Mutating a nanobody against a bacterial methyltransferase domain protein

The starting design was a nanobody (VHH) of 116 residues, lying against a bacterial methyltransferase domain protein with all three CDRs and part of its framework. Every structure and binding outcome here came from a prediction model, and none was measured in an assay.

Target sequence: MPATPILSDTFDAILCIHVLEHIQEDRKAIHELYRILKPGGWAGISVPIRLDQKTYEDPSITLPEERERAFGETVHVRYYGYDLVDRLSEAGFHVQMYPGKEVDELSRQKYGLRDDENIFYCTKC

Starting nanobody: QVQLQESGGGLVQPGGSLRLSCAASGDISSLYGMGWYRQSPGKQRELVATILPSGSTLHVYSVKGRFTISRENAKNAWYLQMNSLKPEDTGVYYCHAVSDYDEQSWGQGTQVTVSS

Predicted complex (target, then binder):
């Protein structure tokens, strides 16, 4: 996500659901999310993730078939691991996780979430 | 081979506090991710908190403001400070570590019971 013309401290809340795993420069995108949120604002982030492994990425893997083998999908450029929390924290977020089973039914319907999705709740102080 | 040893569990009244400790020994040079999981009766083991070498922490939302994970690098130990304990926090708490090679290590578990 390249730099946007959006002013800093603009939004109260942002949802970023199944986006970051498609972006080569994901740290830049995360820094932009932080920048455009108001102090006290939050970002809800969900990605395919393996909480028992480090993030796997290899920029030299560009062919769809190779990406599917490496990252689980033909259009993904990484498979996130628990060190996603480092990428989020580097931008300035405080990070908490809603396990998929703990997200209430009304919120799932409101935001279009699947039952098993973990949500990273990232706050800007 | 990494060995993990928990301590600090016990019986406590609602509103009370406990501090869990995990000490790592053995081939610890490659340890990376460190954390705590818990298993309530009749439920699956779930993540409670993780801490990374950078100092970055992740807590599940249900323990926000009540539990704090921390680490002591010199002792190869990490801790879970549990305040304002509730009956729903009852369960077996396991320390957990992940190596740079994605190998996982688990402690044997320590019982936490919150009951009046």
């Amino acid at each position: 996500m390249p730099a946007t013309p959006i002013l800093s401290d603009t939004f109260d809340a942002i949802l970023c659901i199944h986006v970051l795993e498609h972006i080569q420069e994901d740290r830049k995108a995360i820094h932009e999310l932080y920048r455009i949120l108001k102090p006290g604002g939050w970002a809800g982030i969900s990605v395919p993730i393996r909480l028992d492994q480090k993030t796997y990425e290899d920029p030299s893997i560009t062919l769809p078939e190779e990406r599917e083998r490496a990252f689980g999908e033909t259009v993904h450029v990484r498979y996130y691991g628990y060190d996603l929390v480092d990428r989020l924290s580097e931008a300035g977020f405080h990070v908490q996780m809603y396990p998929g089973k703990e997200v209430d039914e009304l919120s799932r319907q409101k935001y279009g979430l699947r039952d098993d999705e973990n949500i990273f709740y990232c706050t800007k102080c | 081979q990494v060995q993990l040893q928990e301590s600090g569990g016990g019986l406590v009244q609602p509103g009370g506090s406990l501090r869990l400790s995990c000490a790592a020994s053995g081939d610890i040079s490659s340890l990376y991710g460190m954390g705590w999981y818990r298993q309530s009766p009749g439920k699956q083991r779930e993540l409670v908190a993780t801490i990374l070498p950078s100092g970055s922490t992740l807590h599940v939302y249900s323990v926000k403001g009540r539990f704090t994970i921390s680490r002591e690098n010199a002792k190869n130990a990490w801790y879970l400070q549990m305040n304002s304990l509730k009956p729903e926090d009852t369960g077996v708490y396991y320390c957990h570590a992940v190596s740079d090679y994605d190998e996982q290590s688990w402690g044997q578990g320590t019982q936490v019971t919150v009951s009046s």

Residues are numbered sequentially along each chain, without an antibody numbering scheme. In the middle of the interface, the binder's Y32, L52 and V98 gathered around Y82 on a target helix, while its Y32, S54 and S56 hydrogen bonded to D86 on the same helix. On one side, the binder's L58 lay against target V85, V95, Q96, M97 and F120, and its H59 and Y61 made backbone hydrogen bonds with the target strand at M97. On the other side, CDR3 residues D100, D102 and Q104 met the target loop of D52, Q53 and K54.

The first mutant, L58Y, scored below the starting design. The binder's leucine in CDR2 had rested on the largely hydrophobic patch around target V85, V95, M97 and F120, and with tyrosine the model could not place the nanobody reliably. A longer, rigid ring with a polar tip may fit that patch poorly, although there were no dependable new contacts to confirm this.

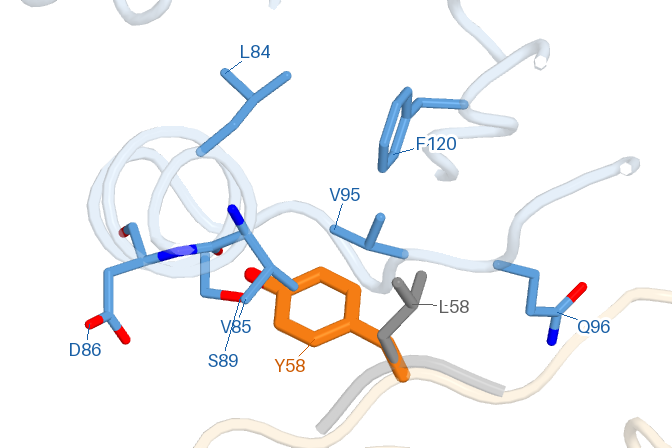
L58Y laid onto the earlier design's pose near target V85, V95, Q96 and F120, with the old side chain in gray, the new one in orange and target residues in blue. Here and below, any dashes link polar atoms that lie close in one sampled model; a bond that most other predictions lack is treated as absent in the text.

Computed binding also went down with L58I and D102E together. Isoleucine is as hydrophobic as leucine but branches closer to the backbone. Glutamate lengthened a CDR3 side chain that had touched target Q53 and hydrogen bonded to the backbone of target K54. The binding mode became uncertain, and the loss could not be assigned to either mutation.

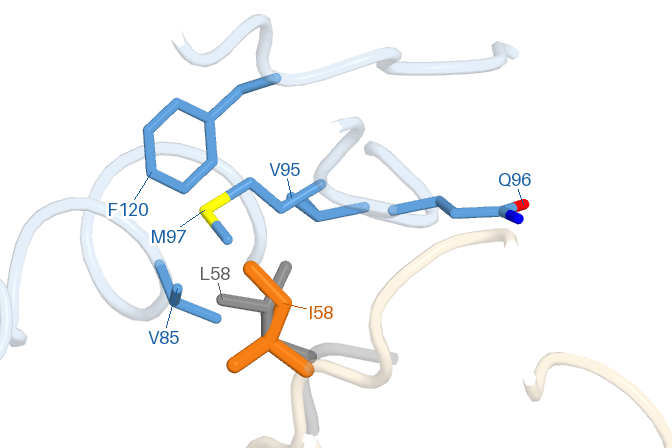
L58I beside target V85, V95, Q96, M97 and F120.

L58G weakened the modelled interaction, again leaving no trustworthy pose. Glycine has no side chain to cover the target patch that leucine had occupied, and it makes the backbone more flexible. Taken with the tyrosine result, this suggested that the site needed filling with a side chain of a particular size and shape.

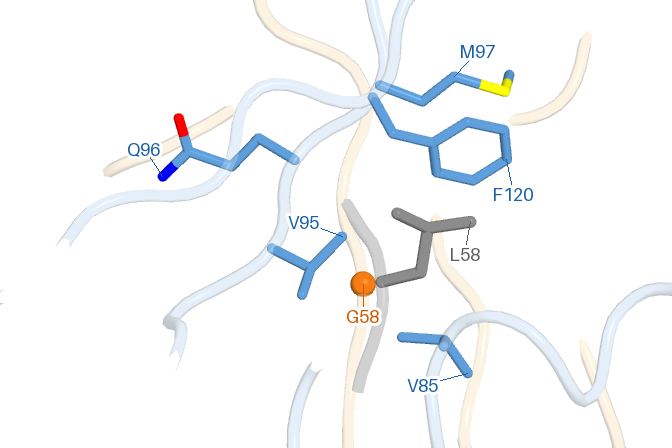
L58G laid onto the earlier design's pose, with target V85, V95, Q96, M97 and F120.

At the next binder position, H59R had a negative predicted effect. The histidine's contact had been a backbone-to-backbone hydrogen bond with target M97, which arginine could in principle make too. Yet the mutant did not settle into a convincing pose, and the contacts did not explain why.

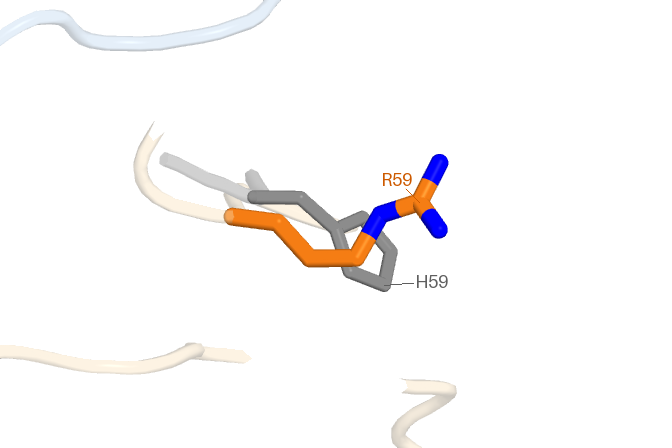
H59R, with no target residue close enough to be drawn.

D102N scored above the starting design and became the best design so far. Asparagine kept the aspartate's contact with target Q53 and its hydrogen bond to the backbone of target K54, and it also packed against that lysine. The amide is nearly the same shape as the carboxylate but uncharged, which may be more comfortable beside a loop that carries the acidic target residue D52. Elsewhere, the binder's G33 backbone gained a hydrogen bond to target Y82 and its S62 bonded to target E102, while its L58 slipped off target V95 and Q96.

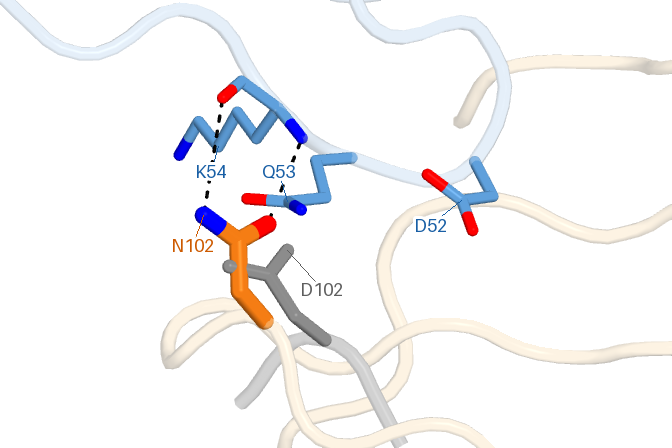
D102N next to target D52, Q53 and K54.

Adding G33W and L58W to that design sent computed binding far down. The binder's G33 had been close enough to target Y82 to bond through its backbone, and L58 had still rested on target M97 and F120. Placing the largest side chain at both sites plausibly crowded the interface, but with two mutations and no reliable pose, their shares of the loss were unknown.

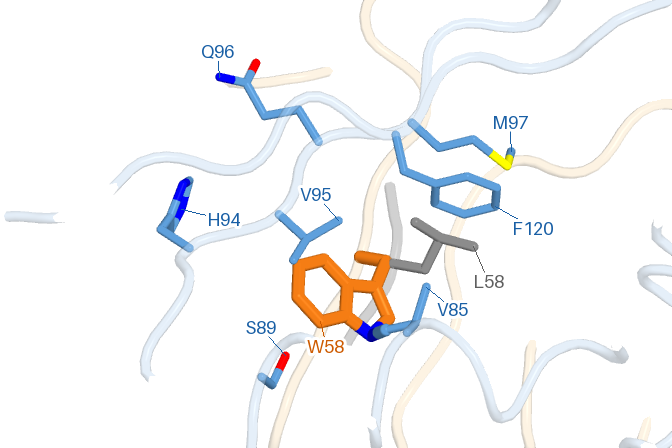
L58W among target V85, S89, V95, M97 and F120.

With Y32D, the modelled interaction became much stronger, and this mutation was carried forward alongside D102N. The CDR1 tyrosine had packed against target K54, Y82 and D83 and hydrogen bonded to target D86. Aspartate gave up the contacts with the two acidic residues but stayed against K54 and Y82, forming a salt bridge with the lysine and a hydrogen bond with the tyrosine. A short acid seemed well suited to a spot between a positive charge and a hydrogen bond donor, even though it replaced a large aromatic ring.

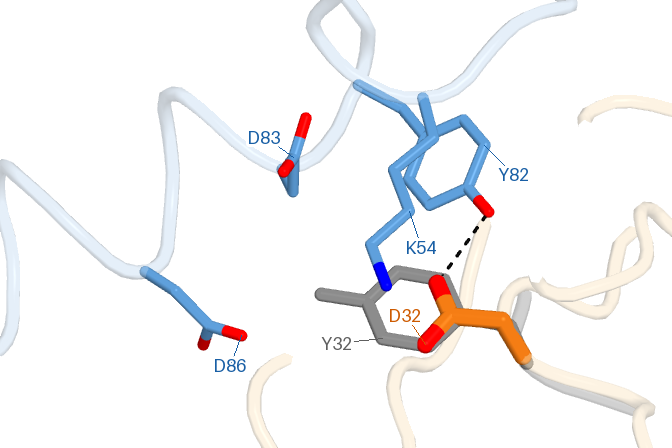
Y32D with target K54, Y82, D83 and D86.

Q104H scored below the best design so far. The binder's glutamine had packed on target D52 and hydrogen bonded to both its backbone and its side chain. Histidine kept the packing and the backbone bond but lost the bond to the side chain. The binder's L47, T50 and H96 also lost contact with target L51, Y82 and D52, respectively, while contacts returned along the target strand. The stiffer ring may have fitted this loop less well than a flexible amide.

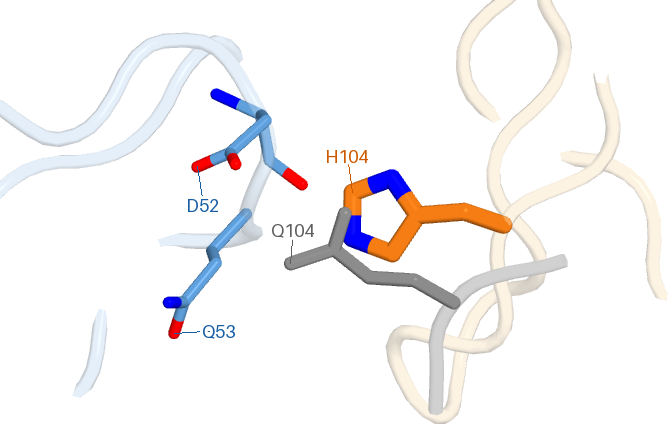
Q104H beside target D52 and Q53.

The predicted effect of T50W with N102Q was negative. Tryptophan at binder position 50 stayed against target Y82, as threonine had, and added a hydrogen bond to the backbone of target L51. Glutamine at 102 still touched target K54 but lost the bond to its backbone and the contact with target Q53, and the nearby salt bridge from binder D100 to that lysine disappeared. The longer amide may have unsettled CDR3, though the tryptophan could also have been responsible.

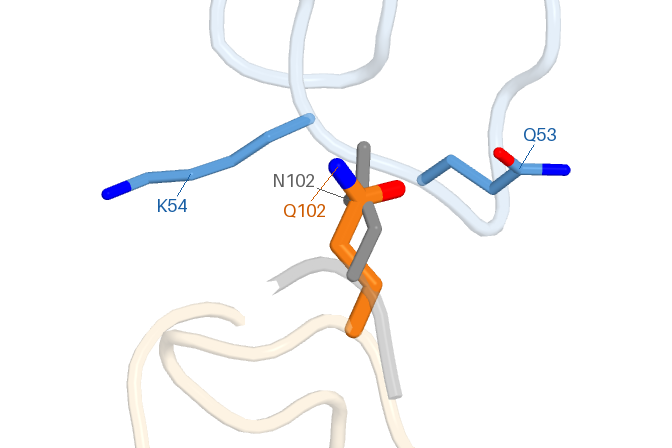
N102Q near target Q53 and K54.

Computed binding fell with S54G. The CDR2 serine had hydrogen bonded to target D86, whereas glycine made no lasting contact with the target. A small hydroxyl is a natural partner for an exposed carboxylate, so losing that bond was a likely cause, perhaps along with a looser loop.

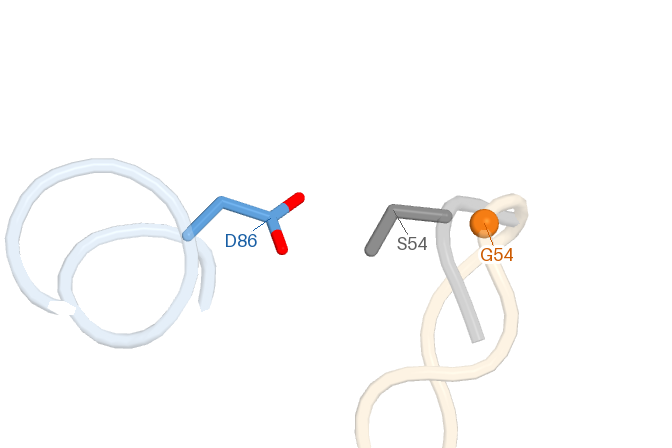
S54G next to target D86.

The double mutant D32V and D100E gave a weaker modelled interaction than the best design so far. Both original binder aspartates had formed salt bridges with target K54. Valine could make neither that bridge nor the hydrogen bond to target Y82, which it only grazed. Glutamate kept the negative charge but found no stable partner. The loss of these polar contacts probably mattered, but the two mutations could not be separated.

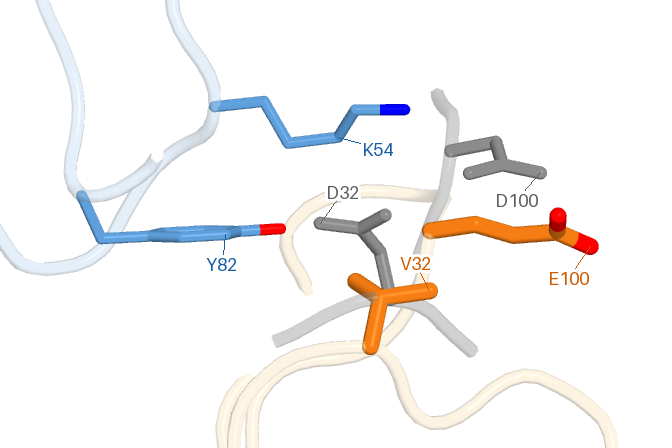
D32V and D100E with target K54 and Y82.

Q104N left computed binding about the same and was not kept. The shorter amide retained the hydrogen bond to the backbone of target D52 but no longer packed on that residue or bonded to its side chain. This changed the reading of Q104H, because asparagine lost the same bond, and the same contacts from binder L47, T50 and H96, without a clear penalty. The contacts alone therefore did not account for the difference, and histidine's bulk or shape remained a possible reason.

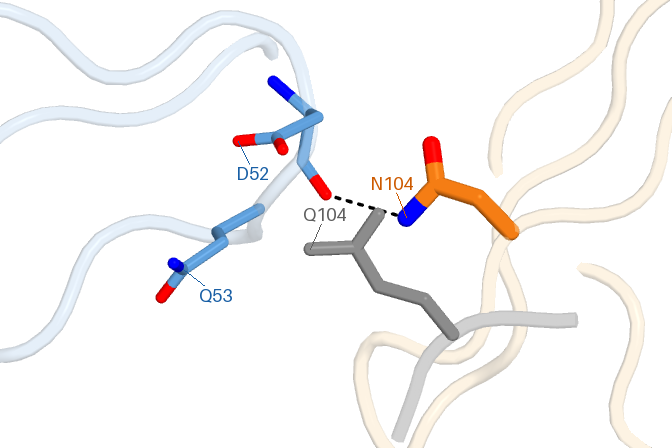
Q104N beside target D52 and Q53.

N102R scored below the best design so far. Arginine touched target Q53 but lost asparagine's packing on target K54 and the hydrogen bond to its backbone. The binder's Y101 took up similar contacts with the lysine, while its D100 lost the salt bridge. A long, positive side chain near a lysine may have forced CDR3 to rearrange. Of the residues tried at 102, the predictions favored the short, neutral amide.

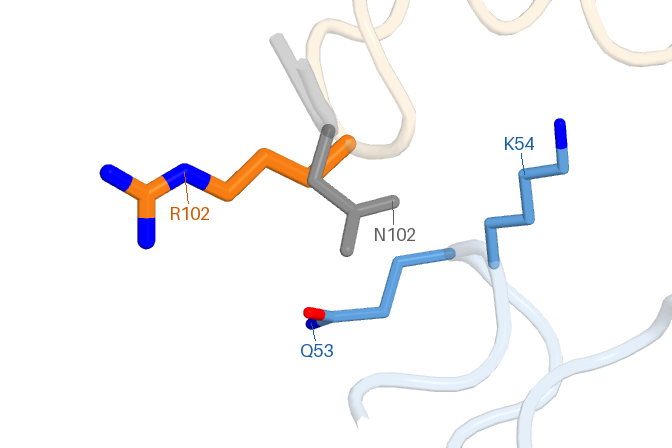
N102R near target Q53 and K54.

H96R and V98R together had a strongly negative predicted effect. The binder's H96 had packed on target D52, and arginine only brushed it, forming no salt bridge despite the opposite charges. Arginine at 98 remained against target Y82, as valine had, but binder G33 and T50 lost their contacts with that tyrosine. Two long, charged side chains may have been hard to accommodate so near the center of the interface, although neither was tested alone.

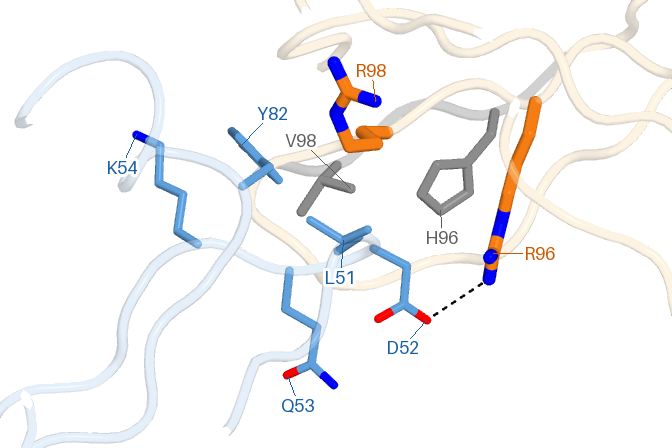
H96R and V98R with target D52, K54 and Y82.

G33L with L52H raised computed binding, and both mutations were kept. Leucine at binder position 33 packed on target Y82, replacing glycine's backbone hydrogen bond. Histidine at 52 stayed against target Y82, V85 and D86, left D83, and added a hydrogen bond to the backbone of Y82 that a leucine side chain could not make. The binder's L58 regained target V95 and Q96, and its H59 paired with target M97 again. Closer packing around the tyrosine may explain the gain, but neither mutation could be credited alone. Notably, binder D32 lost its salt bridge to target K54, so that bridge was not essential in this combination.

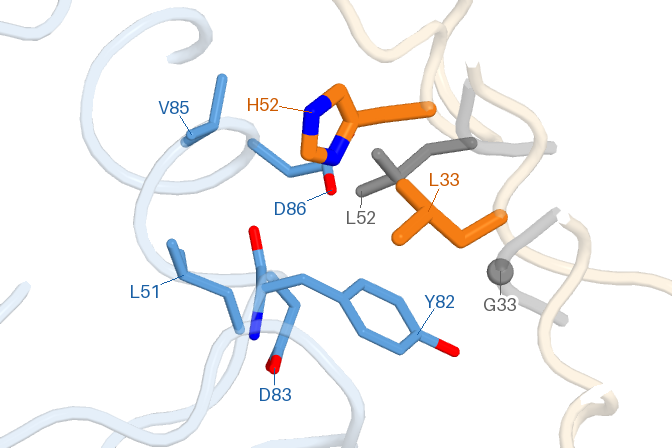
G33L and L52H around target Y82, V85 and D86.

That mutant was the best design overall, carrying Y32D, G33L, L52H and D102N. It scored far above the starting design, and its interface was predicted with confidence.

Final nanobody: QVQLQESGGGLVQPGGSLRLSCAASGDISSLDLMGWYRQSPGKQRELVATIHPSGSTLHVYSVKGRFTISRENAKNAWYLQMNSLKPEDTGVYYCHAVSDYNEQSWGQGTQVTVSS

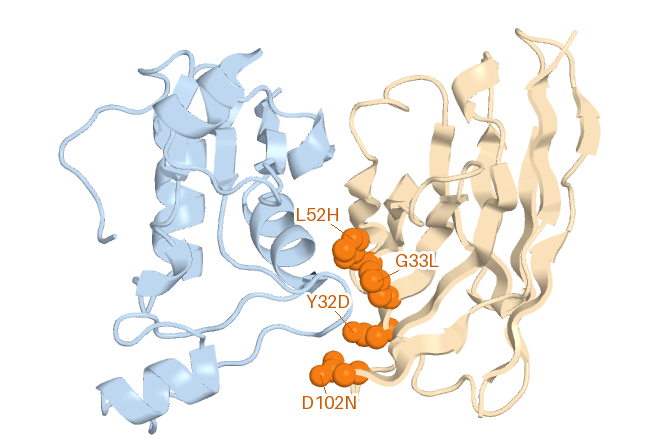
The final complex, with the target in pale blue, the binder in pale orange and the side chains that differ from the start as orange spheres.

For this target, the predictions favored a binder built around target Y82, with a short acid at binder position 32, leucine at 33 paired with histidine at 52, and valine retained at 98. They favored serine at 54 to bond with target D86, and leucine at 58 to cover the patch around target V85, M97 and F120. Beside it, the backbones of binder H59 and Y61 paired with the target strand. Against the target loop from D52 to K54, the preferred side chains were neutral amides, with asparagine at 102 and either glutamine or asparagine at 104.

The predictions argued against replacing binder L58, removing the hydroxyl at 54, or placing histidine at 104 or arginine at 59 or 102. Arginines at 96 and 98 together, and tryptophans at 33 and 58 together, brought the largest drops in computed binding.